# Reading a minibinder's interface with a putative dihydroneopterin aldolase

The binder covers an exposed strand, neighbouring helices and nearby loops on its target, a putative dihydroneopterin aldolase from Burkholderiaceae. The first strand of this 68-residue minibinder pairs with the target strand through backbone hydrogen bonds.

Target sequence: MKPFEPLNAGGQGWRVVVDELIVMTRIGLYEHEHRAPQPVCIDASLRYRSTPHESNNGLIDYEAWCNRVSAYLEAKTHTRLLETLAVEVAALSFDEWPALDAITLTLHKPKIREGTKRLGLELDWRRADYDAWRMQAAAQQAATQ

Starting binder: REVKFKVYVETKEGKIFIFEVLAEGYIDEDGQLSLEQVSLDFLAAPNGDDPSEEEIERHRAVARALLH

The two are predicted to dock like this:
């Protein structure tokens, strides 16, 4: 079994799993949150469109993905809602990795609220969901001008 | 267009509450994504005993706070 293949390699259904990617980003509603980055923890499942290929376009390099997401979120301006971050990360993932068919993202702030151990926001998109979202958003903007 | 999310709240006792967020969004004049939350509905408490309405509302408030 090759070292970069899953133990259950059978073709379709391969996923790259990223657990606990921590990124510093400016997030939240309150004024003091605009200037001080906070940690956001990201879990991701990146599903292949077809069996992974040795070619660059046939693979999803998890380290490249993690670096790209981290760079994006660390550099962006302040964001009010975790939902927005989730959509933006999904969008860049679909745009930049042709092999990606579906993404499941879980984002959470690692701060523990009293009585709560963990709280997370999950986005679960197929490529078709992203494509439809992007086209509808563009059409809506054009219609309001 | 609407986007659906799940929100998971895990208590320190290990009980899990799942909510569904519906958000709507548009691309502004600068090409930036803008989202607005439309609803936050309870879906399930998959482990432990069925929750009371008071428990559900308490954790809905926690979930709403995360989204802001």
């Amino acid at each position: 079994m090759k070292p970069f293949e899953p133990l259950n390699a059978g073709g379709q259904g391969w996923r790259v799993v990223v657990d606990e990617l921590i990124v510093m980003t400016r997030i939240g509603l309150y004024e003091h949150e605009h200037r001080a980055p906070q940690p956001v923890c990201i879990d991701a499942s990146l599903r292949y469109r077809s069996t992974p290929h040795e070619s660059n376009n046939g693979l999803i390099d998890y380290e490249a993905w993690c670096n790209r997401v981290s760079a994006y979120l660390e550099a962006k301006t302040h964001t009010r809602l975790l939902e927005t971050l989730a959509v933006e990360v999904a969008a860049l993932s679909f745009d930049e990795w042709p092999a990606l068919d579906a993404i499941t993202l879980t984002l959470h702030k690692p701060k523990i609220r009293e009585g709560t151990k963990r709280l997370g926001l999950e986005l679960d998109w197929r490529r078709a969901d992203y494509d439809a979202w992007r086209m509808q958003a563009a059409a809506q903007q054009a219609a309001t001008q | 267009r609407e986007v659906k999310f799940k929100v998971y709240v895990e208590t320190k006792e290990g009980k899990i509450f799942i909510f569904e967020v519906l958000a709507e969004g548009y691309i502004d004049e600068d090409g930036q994504l803008s989202l607005e939350q439309v609803s936050l509905d309870f879906l399930a408490a998959p482990n432990g005993d069925d929750p009371s309405e008071e428990e559900i509302e308490r954790h809905r408030a926690v979930a709403r706070a995360l989204l802001h």

All structures and binding effects here are computed, not measured. Each trial edits the running best, initially the starting binder, and edits carry forward only when they improve predicted binding. Edited positions always belong to the binder.

## Trial 1: T11Y

Binder T11, in the first strand, grazes target G115, T116 and K117. Which direction does predicted binding move with T11Y?

Nowhere; it stays flat. Tyrosine rests against target T116, while binder H68 loses its backbone hydrogen bond to target L29. Small gains and losses may cancel.

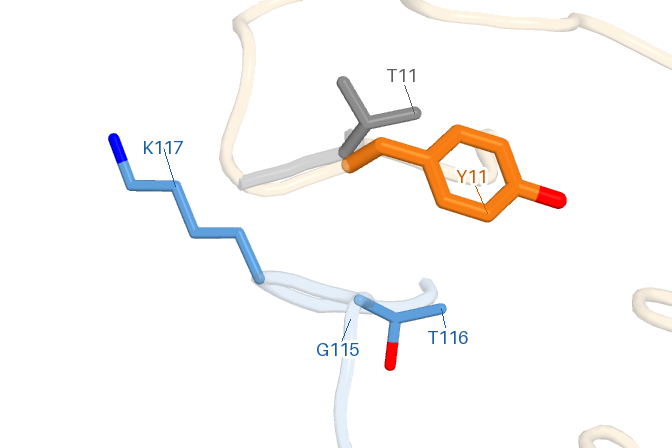
T11Y beside target G115, T116 and K117, with the old side chain gray, the new one orange and target residues blue. Only one of the repeated predictions is pictured each time, with dashes for its possible hydrogen bonds; the text counts only contacts that most of the models share.

## Trial 2: E10S

Binder E10 pairs its backbone with target K117 and R118, packs against both and forms a salt bridge to K117. Does E10S cost anything in predicted binding?

Yes, a great deal. The variant cannot be placed reliably on the target. Serine may be too short to support this end of the strand pairing.

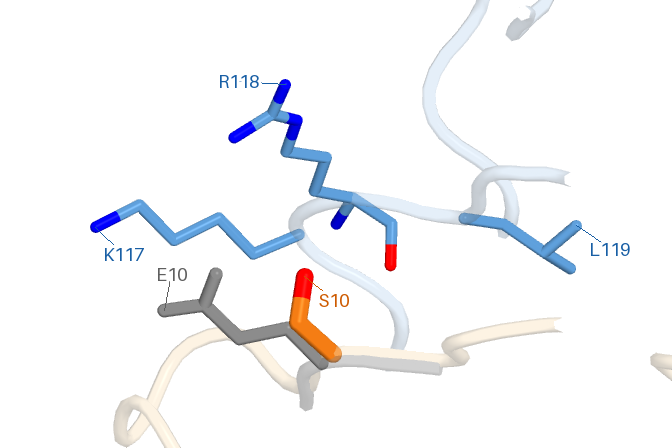
E10S, overlaid on the earlier pose, with target K117, R118 and L119.

## Trial 3: I27Y

Binder I27, in the second strand, lies against A137 on a target helix. Does I27Y disrupt the modelled association?

No, association is predicted to improve, and I27Y enters the running best. Tyrosine keeps that contact and hydrogen-bonds to target W133. Its reach and polar hydroxyl probably help in this setting.

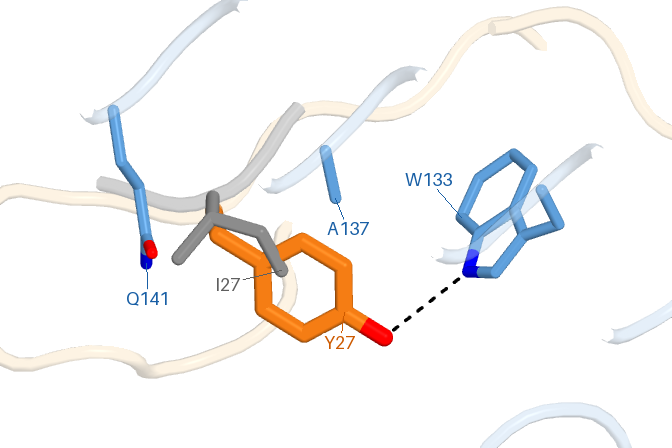
I27Y with target W133, A137 and Q141.

## Trial 4: R1M

Binder R1 opens the first strand and makes a backbone hydrogen bond to target Q136. Should we expect R1M to leave binding intact, or change it?

Expect a large change for the better; R1M carries forward. Methionine settles against target W133, Q136 and A137, and binder Y27 gains a backbone hydrogen bond to target Q140. A flexible, nonpolar chain likely suits this helix face better than a charged one.

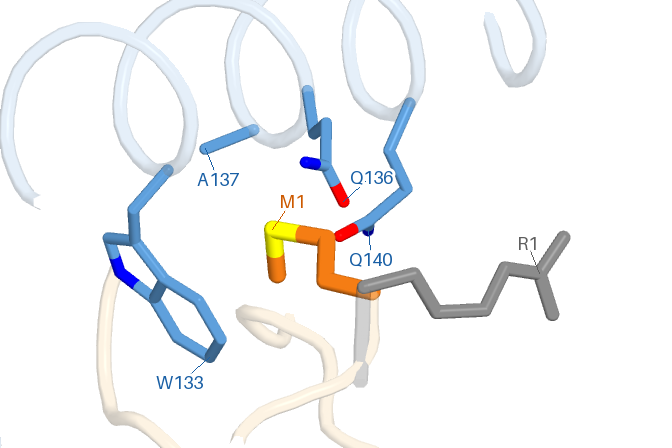
R1M with target W133, Q136, A137 and Q140.

## Trial 5: K12E

Binder loop residue K12 shares a backbone hydrogen bond with target G115 and lies along G115, T116 and K117. Is K12E expected to enhance or reduce affinity?

It is expected to do neither. Glutamate loses the contact with target T116 but keeps the backbone bond, which may explain why reversing the charge matters so little.

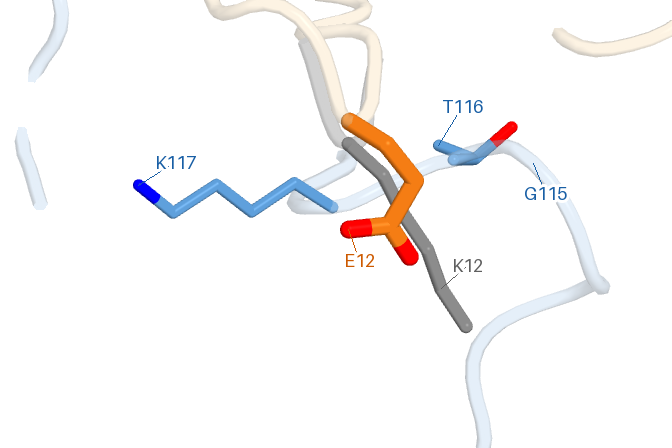
K12E with target G115, T116 and K117.

## Trial 6: F5K

Binder F5, in the first strand, sits among target E83, V87, L121, E122 and L123. What is the call on F5K: keep, cut or indifferent?

Cut; predicted binding worsens sharply, and no dependable bound arrangement emerges. Despite the nearby glutamates, lysine probably pays heavily for bringing a charge among valine and leucine side chains.

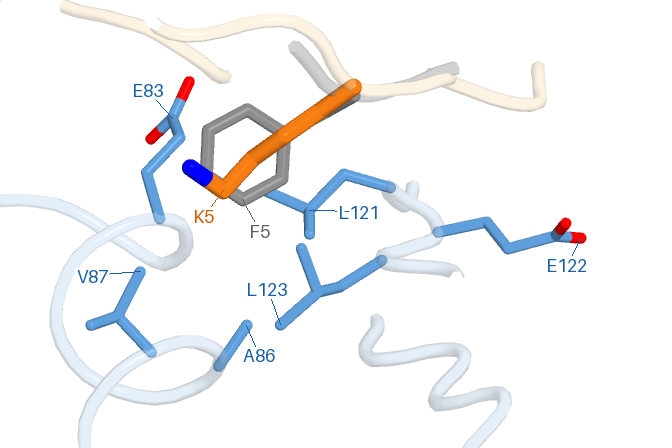
F5K with target E83, A86, V87, L121, E122 and L123.

## Trial 7: H68E

H68, the binder's terminal residue, leans on target L29. Which way does predicted binding move with H68E?

Downward. Glutamate only skims L29. Binder D28 and Q32 gain polar contacts around target R80, but binder V3 loses target W125, and binder F5 loses target V87 and E122. The edit seems to shift the binder at the expense of nonpolar packing.

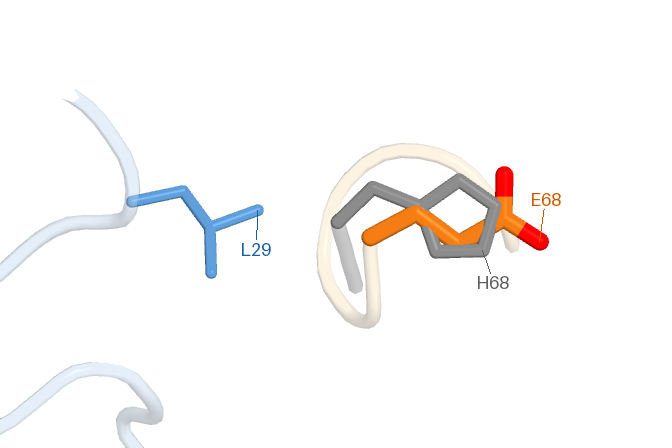
H68E beside target L29, with the old binder overlaid on the new pose.

## Trial 8: K4L

Binder K4, in the first strand, makes only glancing contact with target L123. Does K4L cost any predicted binding?

No cost; modelled binding holds. Leucine hardly reaches L123 either, suggesting that this side chain points away from the interface.

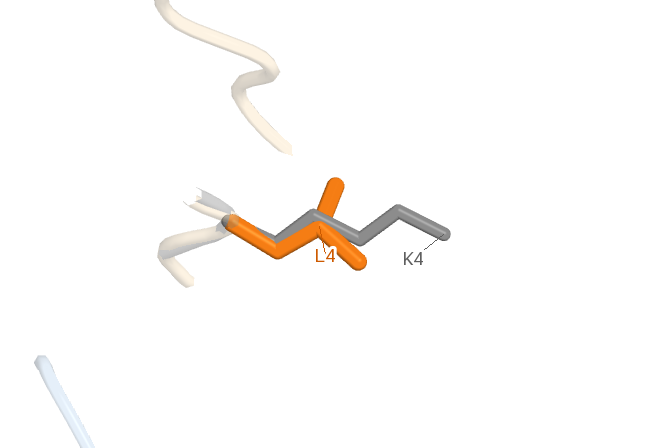
K4L, with no target residue close enough to draw.

## Trial 9: E10Q

Binder E10 holds target K117 and R118 through backbone bonds and packing, with a salt bridge to K117. Does E10Q disrupt the modelled association?

No, predicted association is essentially unaffected. Glutamine loses the salt bridge and the packing against R118, but retains the backbone bonds and packing against K117. Set beside E10S, this suggests that length matters more than charge.

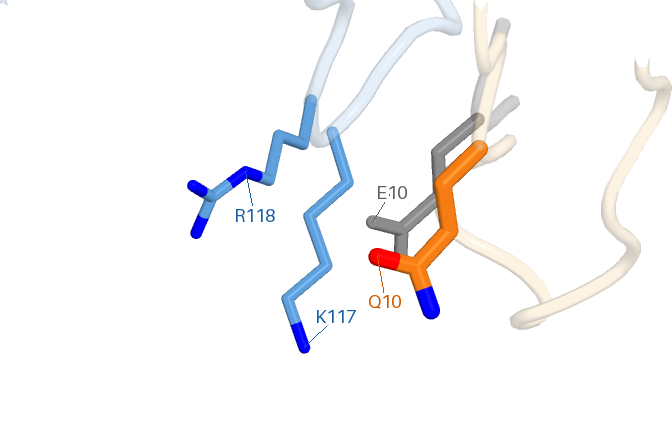
E10Q with target K117 and R118.

## Trial 10: Y26N

Binder Y26, in the second strand, brushes target Q140. Should we expect Y26N to change binding or leave it intact?

Expect it to stay intact. Asparagine sits more firmly against Q140, but this peripheral contact apparently contributes little.

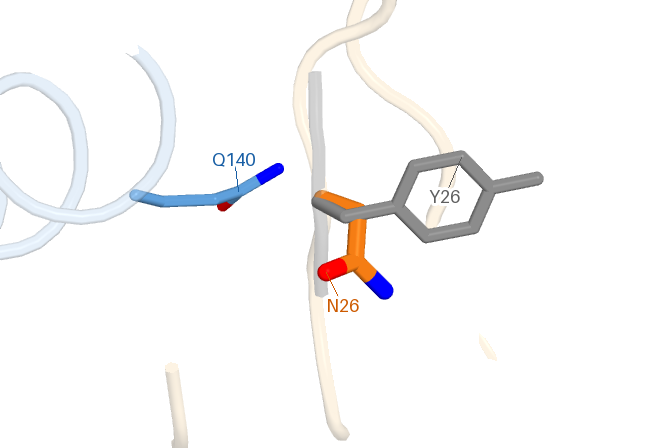
Y26N with target Q140.

## Trial 11: V7L

Binder V7, midway along the first strand, lightly touches target L119, G120 and L121. Is V7L expected to be affinity-enhancing or affinity-reducing?

Neither, by prediction. Leucine packs against target L119 and L121, while target R113 exchanges binder V62 for binder L66. The contacts do not explain why closer packing brings no benefit.

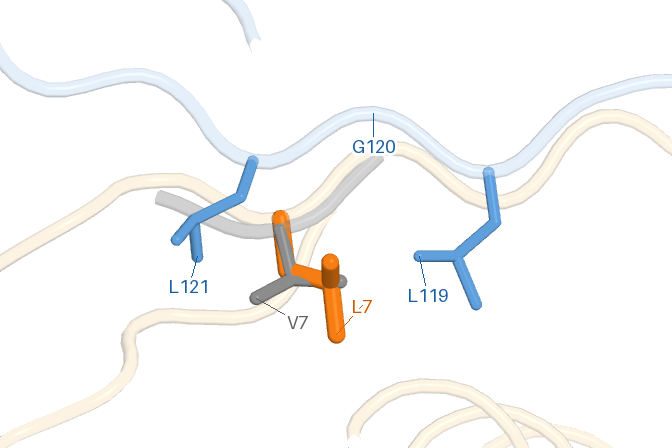
V7L with target L119, G120 and L121.

## Trial 12: Y8I/L35F

Binder Y8 pairs its backbone with target G120, and both touches and hydrogen-bonds to target E122. Binder L35, in the third strand, rests on target E83 and T84. What is the call on Y8I/L35F: keep, cut or indifferent?

Keep; predicted binding improves, and both edits carry forward. Isoleucine preserves the pairing and packing without the bond to E122, while phenylalanine meets target E83 and V87. Elsewhere, binder L33 gains a backbone hydrogen bond to target T84, and binder Y27 loses its bond to target W133. Isoleucine's preference for strands or phenylalanine's larger nonpolar surface could be responsible; neither is tested alone.

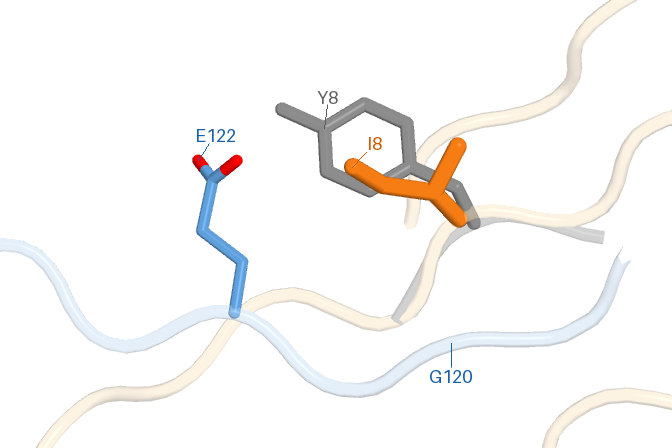
Y8I with target G120 and E122.

## Trial 13: M1R/L66I

Binder M1 covers target W133, Q136 and A137, while binder loop residue L66 contacts target L82, L119, G120 and L121. Which direction does predicted binding move with M1R/L66I?

Downward. Arginine loses A137, whereas isoleucine keeps leucine's partners. Trial 4 makes the return of arginine the likelier cause, though L66I may contribute.

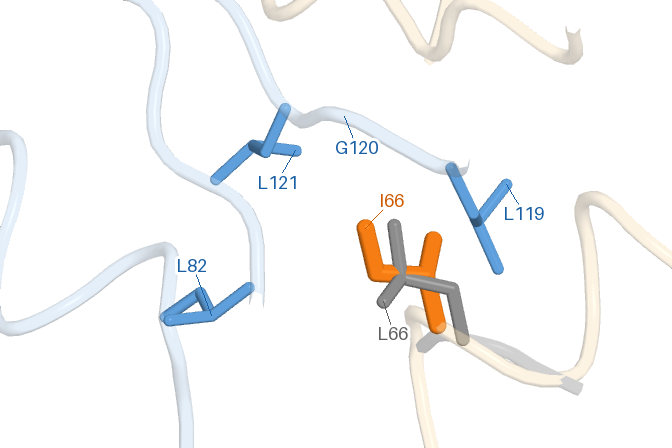
L66I with target L82, L119, G120 and L121.

## Trial 14: F5I/K12R

Binder F5 nestles among target E83, V87, L121 and L123. Binder K12 touches target G115 and T116, pairing its backbone with G115. Does F5I/K12R cost anything in predicted binding?

Yes, modelled binding weakens. Isoleucine no longer reaches V87 or L123, although arginine adds contact with target K117 and binder E10 gains a salt bridge to target R118. Losing the aromatic ring probably outweighs these gains, but the edits are not separated.

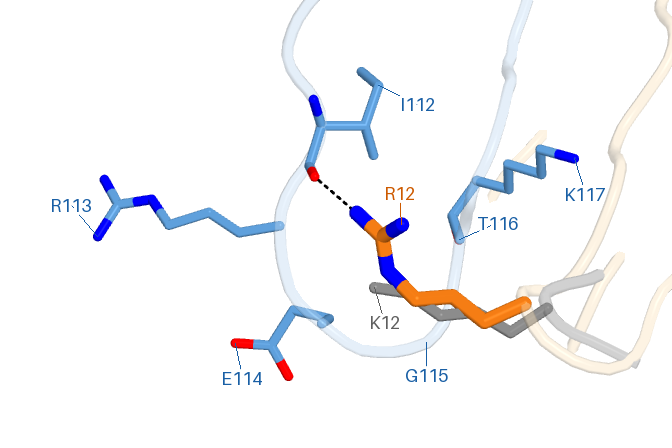
K12R with the target stretch from I112 to K117.

## Trial 15: K4I

Binder K4 still only grazes target L123. Does K4I disrupt the modelled association?

No, predicted association stays about the same. Isoleucine engages L123 no better than lysine or leucine, again suggesting a side chain with little role at the interface.

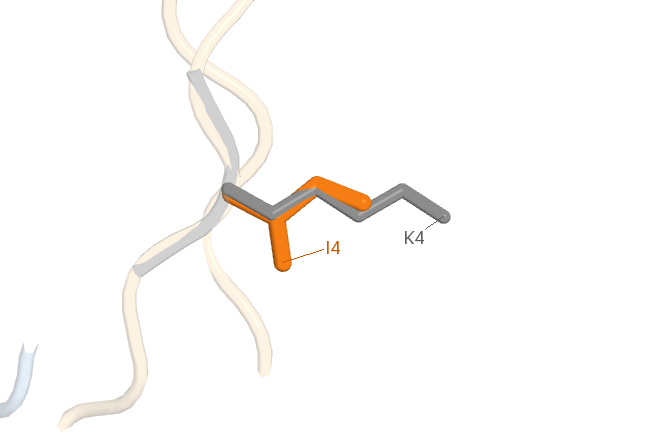
K4I, with no target residue near enough to show.

## Trial 16: L33H

Binder L33, in the third strand, packs against target V87 and W133 and makes a backbone hydrogen bond to target T84. Should we expect L33H to leave binding intact, or change it?

Expect a change for the worse. Histidine loses the bond and V87, keeping only faint contact with T84 and W133. Its polar ring likely fits poorly in this nonpolar spot between target helices.

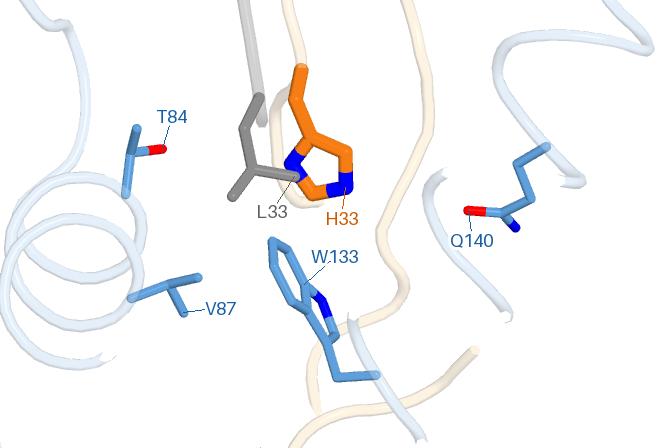
L33H with target T84, V87, W133 and Q140.

## Trial 17: Q37E

Binder Q37, in the third strand, has no consistent partner on the target. Is Q37E expected to raise or lower affinity?

It is expected to do neither. Glutamate also finds no lasting contact, so its charge probably stays in solvent.

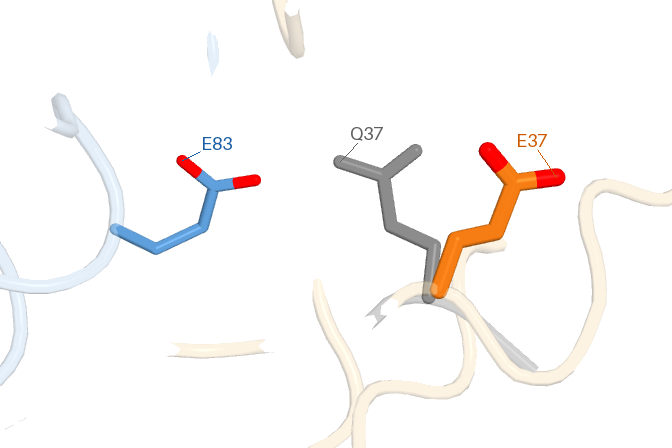
Q37E with target E83.

## Trial 18: Y27V

Binder Y27 now only skims target W133, A137, Q140 and Q141. What is the call on Y27V: keep, cut or indifferent?

Indifferent; predicted binding is flat, so tyrosine stays. Valine makes no persistent target contact. Tyrosine's earlier advantage may have faded when its hydrogen bond to W133 disappeared in trial 12.

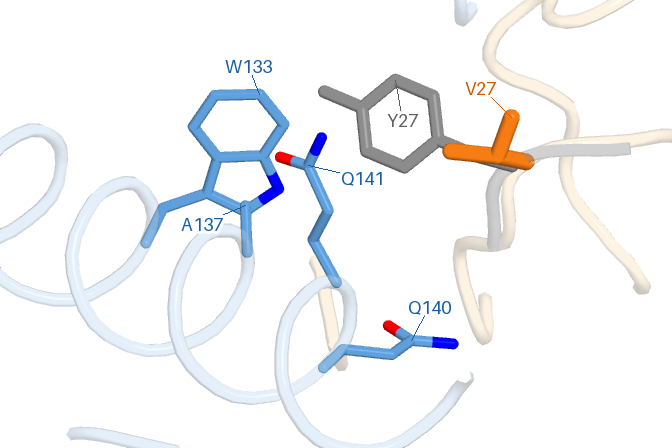
Y27V with target W133, A137, Q140 and Q141.

## Trial 19: L67N

Binder L67, in the terminal loop, sits loosely against target L81, E83 and L121. Which way does predicted binding move with L67N?

Upward, and L67N joins the running best. Asparagine packs against target L29 and L81 and hydrogen-bonds to target E83 and the backbone of target L82. Binder H68 gains a hydrogen bond to target Y30, and binder E10 a salt bridge to target R118. The amide likely anchors the tail through polar groups that leucine cannot satisfy.

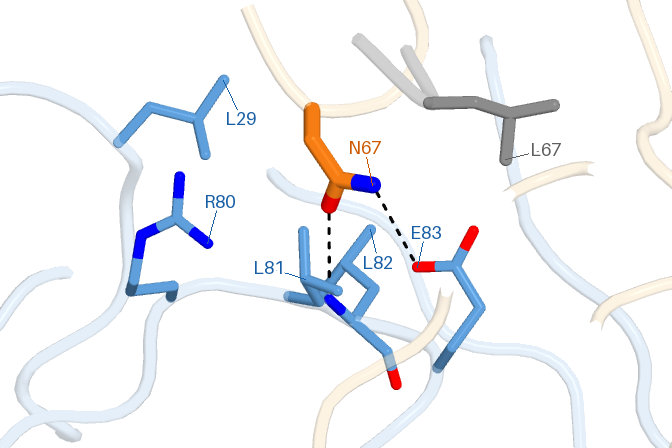
L67N with target L29, R80, L81, L82 and E83, the old binder overlaid on the new pose.

## The overall best

The best design carries R1M/Y8I/I27Y/L35F/L67N. Its predicted binding is far better than the starting binder's, and its interface is modelled with confidence.

Final binder: MEVKFKVIVETKEGKIFIFEVLAEGYYDEDGQLSFEQVSLDFLAAPNGDDPSEEEIERHRAVARALNH

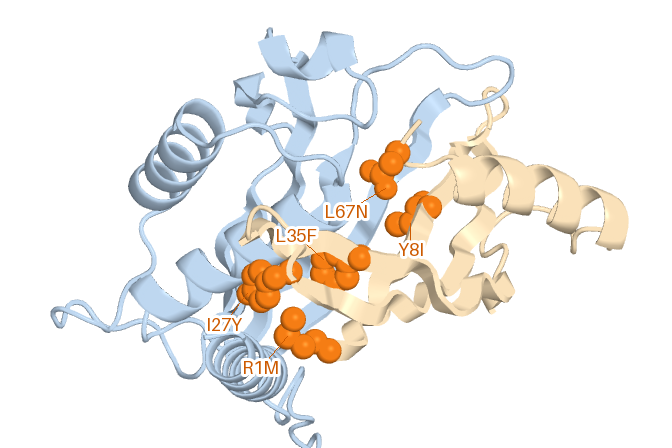
The final complex, with the target pale blue, the binder pale orange and side chains that differ from the start as orange spheres.

## What this target wants from a binder

The predictions favor backbone pairing from binder positions 6, 8, 10 and 12 to the target stretch from G115 to E122. Binder position 10 suits a long side chain, glutamate or glutamine, while position 12 tolerates either charge.

Beside that pairing, they favor nonpolar packing: binder M1 on the target's W133 helix, binder F5 against target V87, L121 and L123, and binder L33 between target V87 and W133. Binder I8 and F35 are favored as a pair. In the tail, binder L66 supplies nonpolar contact, asparagine at 67 supplies hydrogen bonds, and histidine is preferred to glutamate at 68.

On the binder, the predictions argue against arginine at 1, lysine and probably isoleucine at 5, serine at 10 and histidine at 33. Positions 4, 7, 11, 26 and 37 tolerate the edits tried, and the value of tyrosine at 27 appears to depend on its surroundings.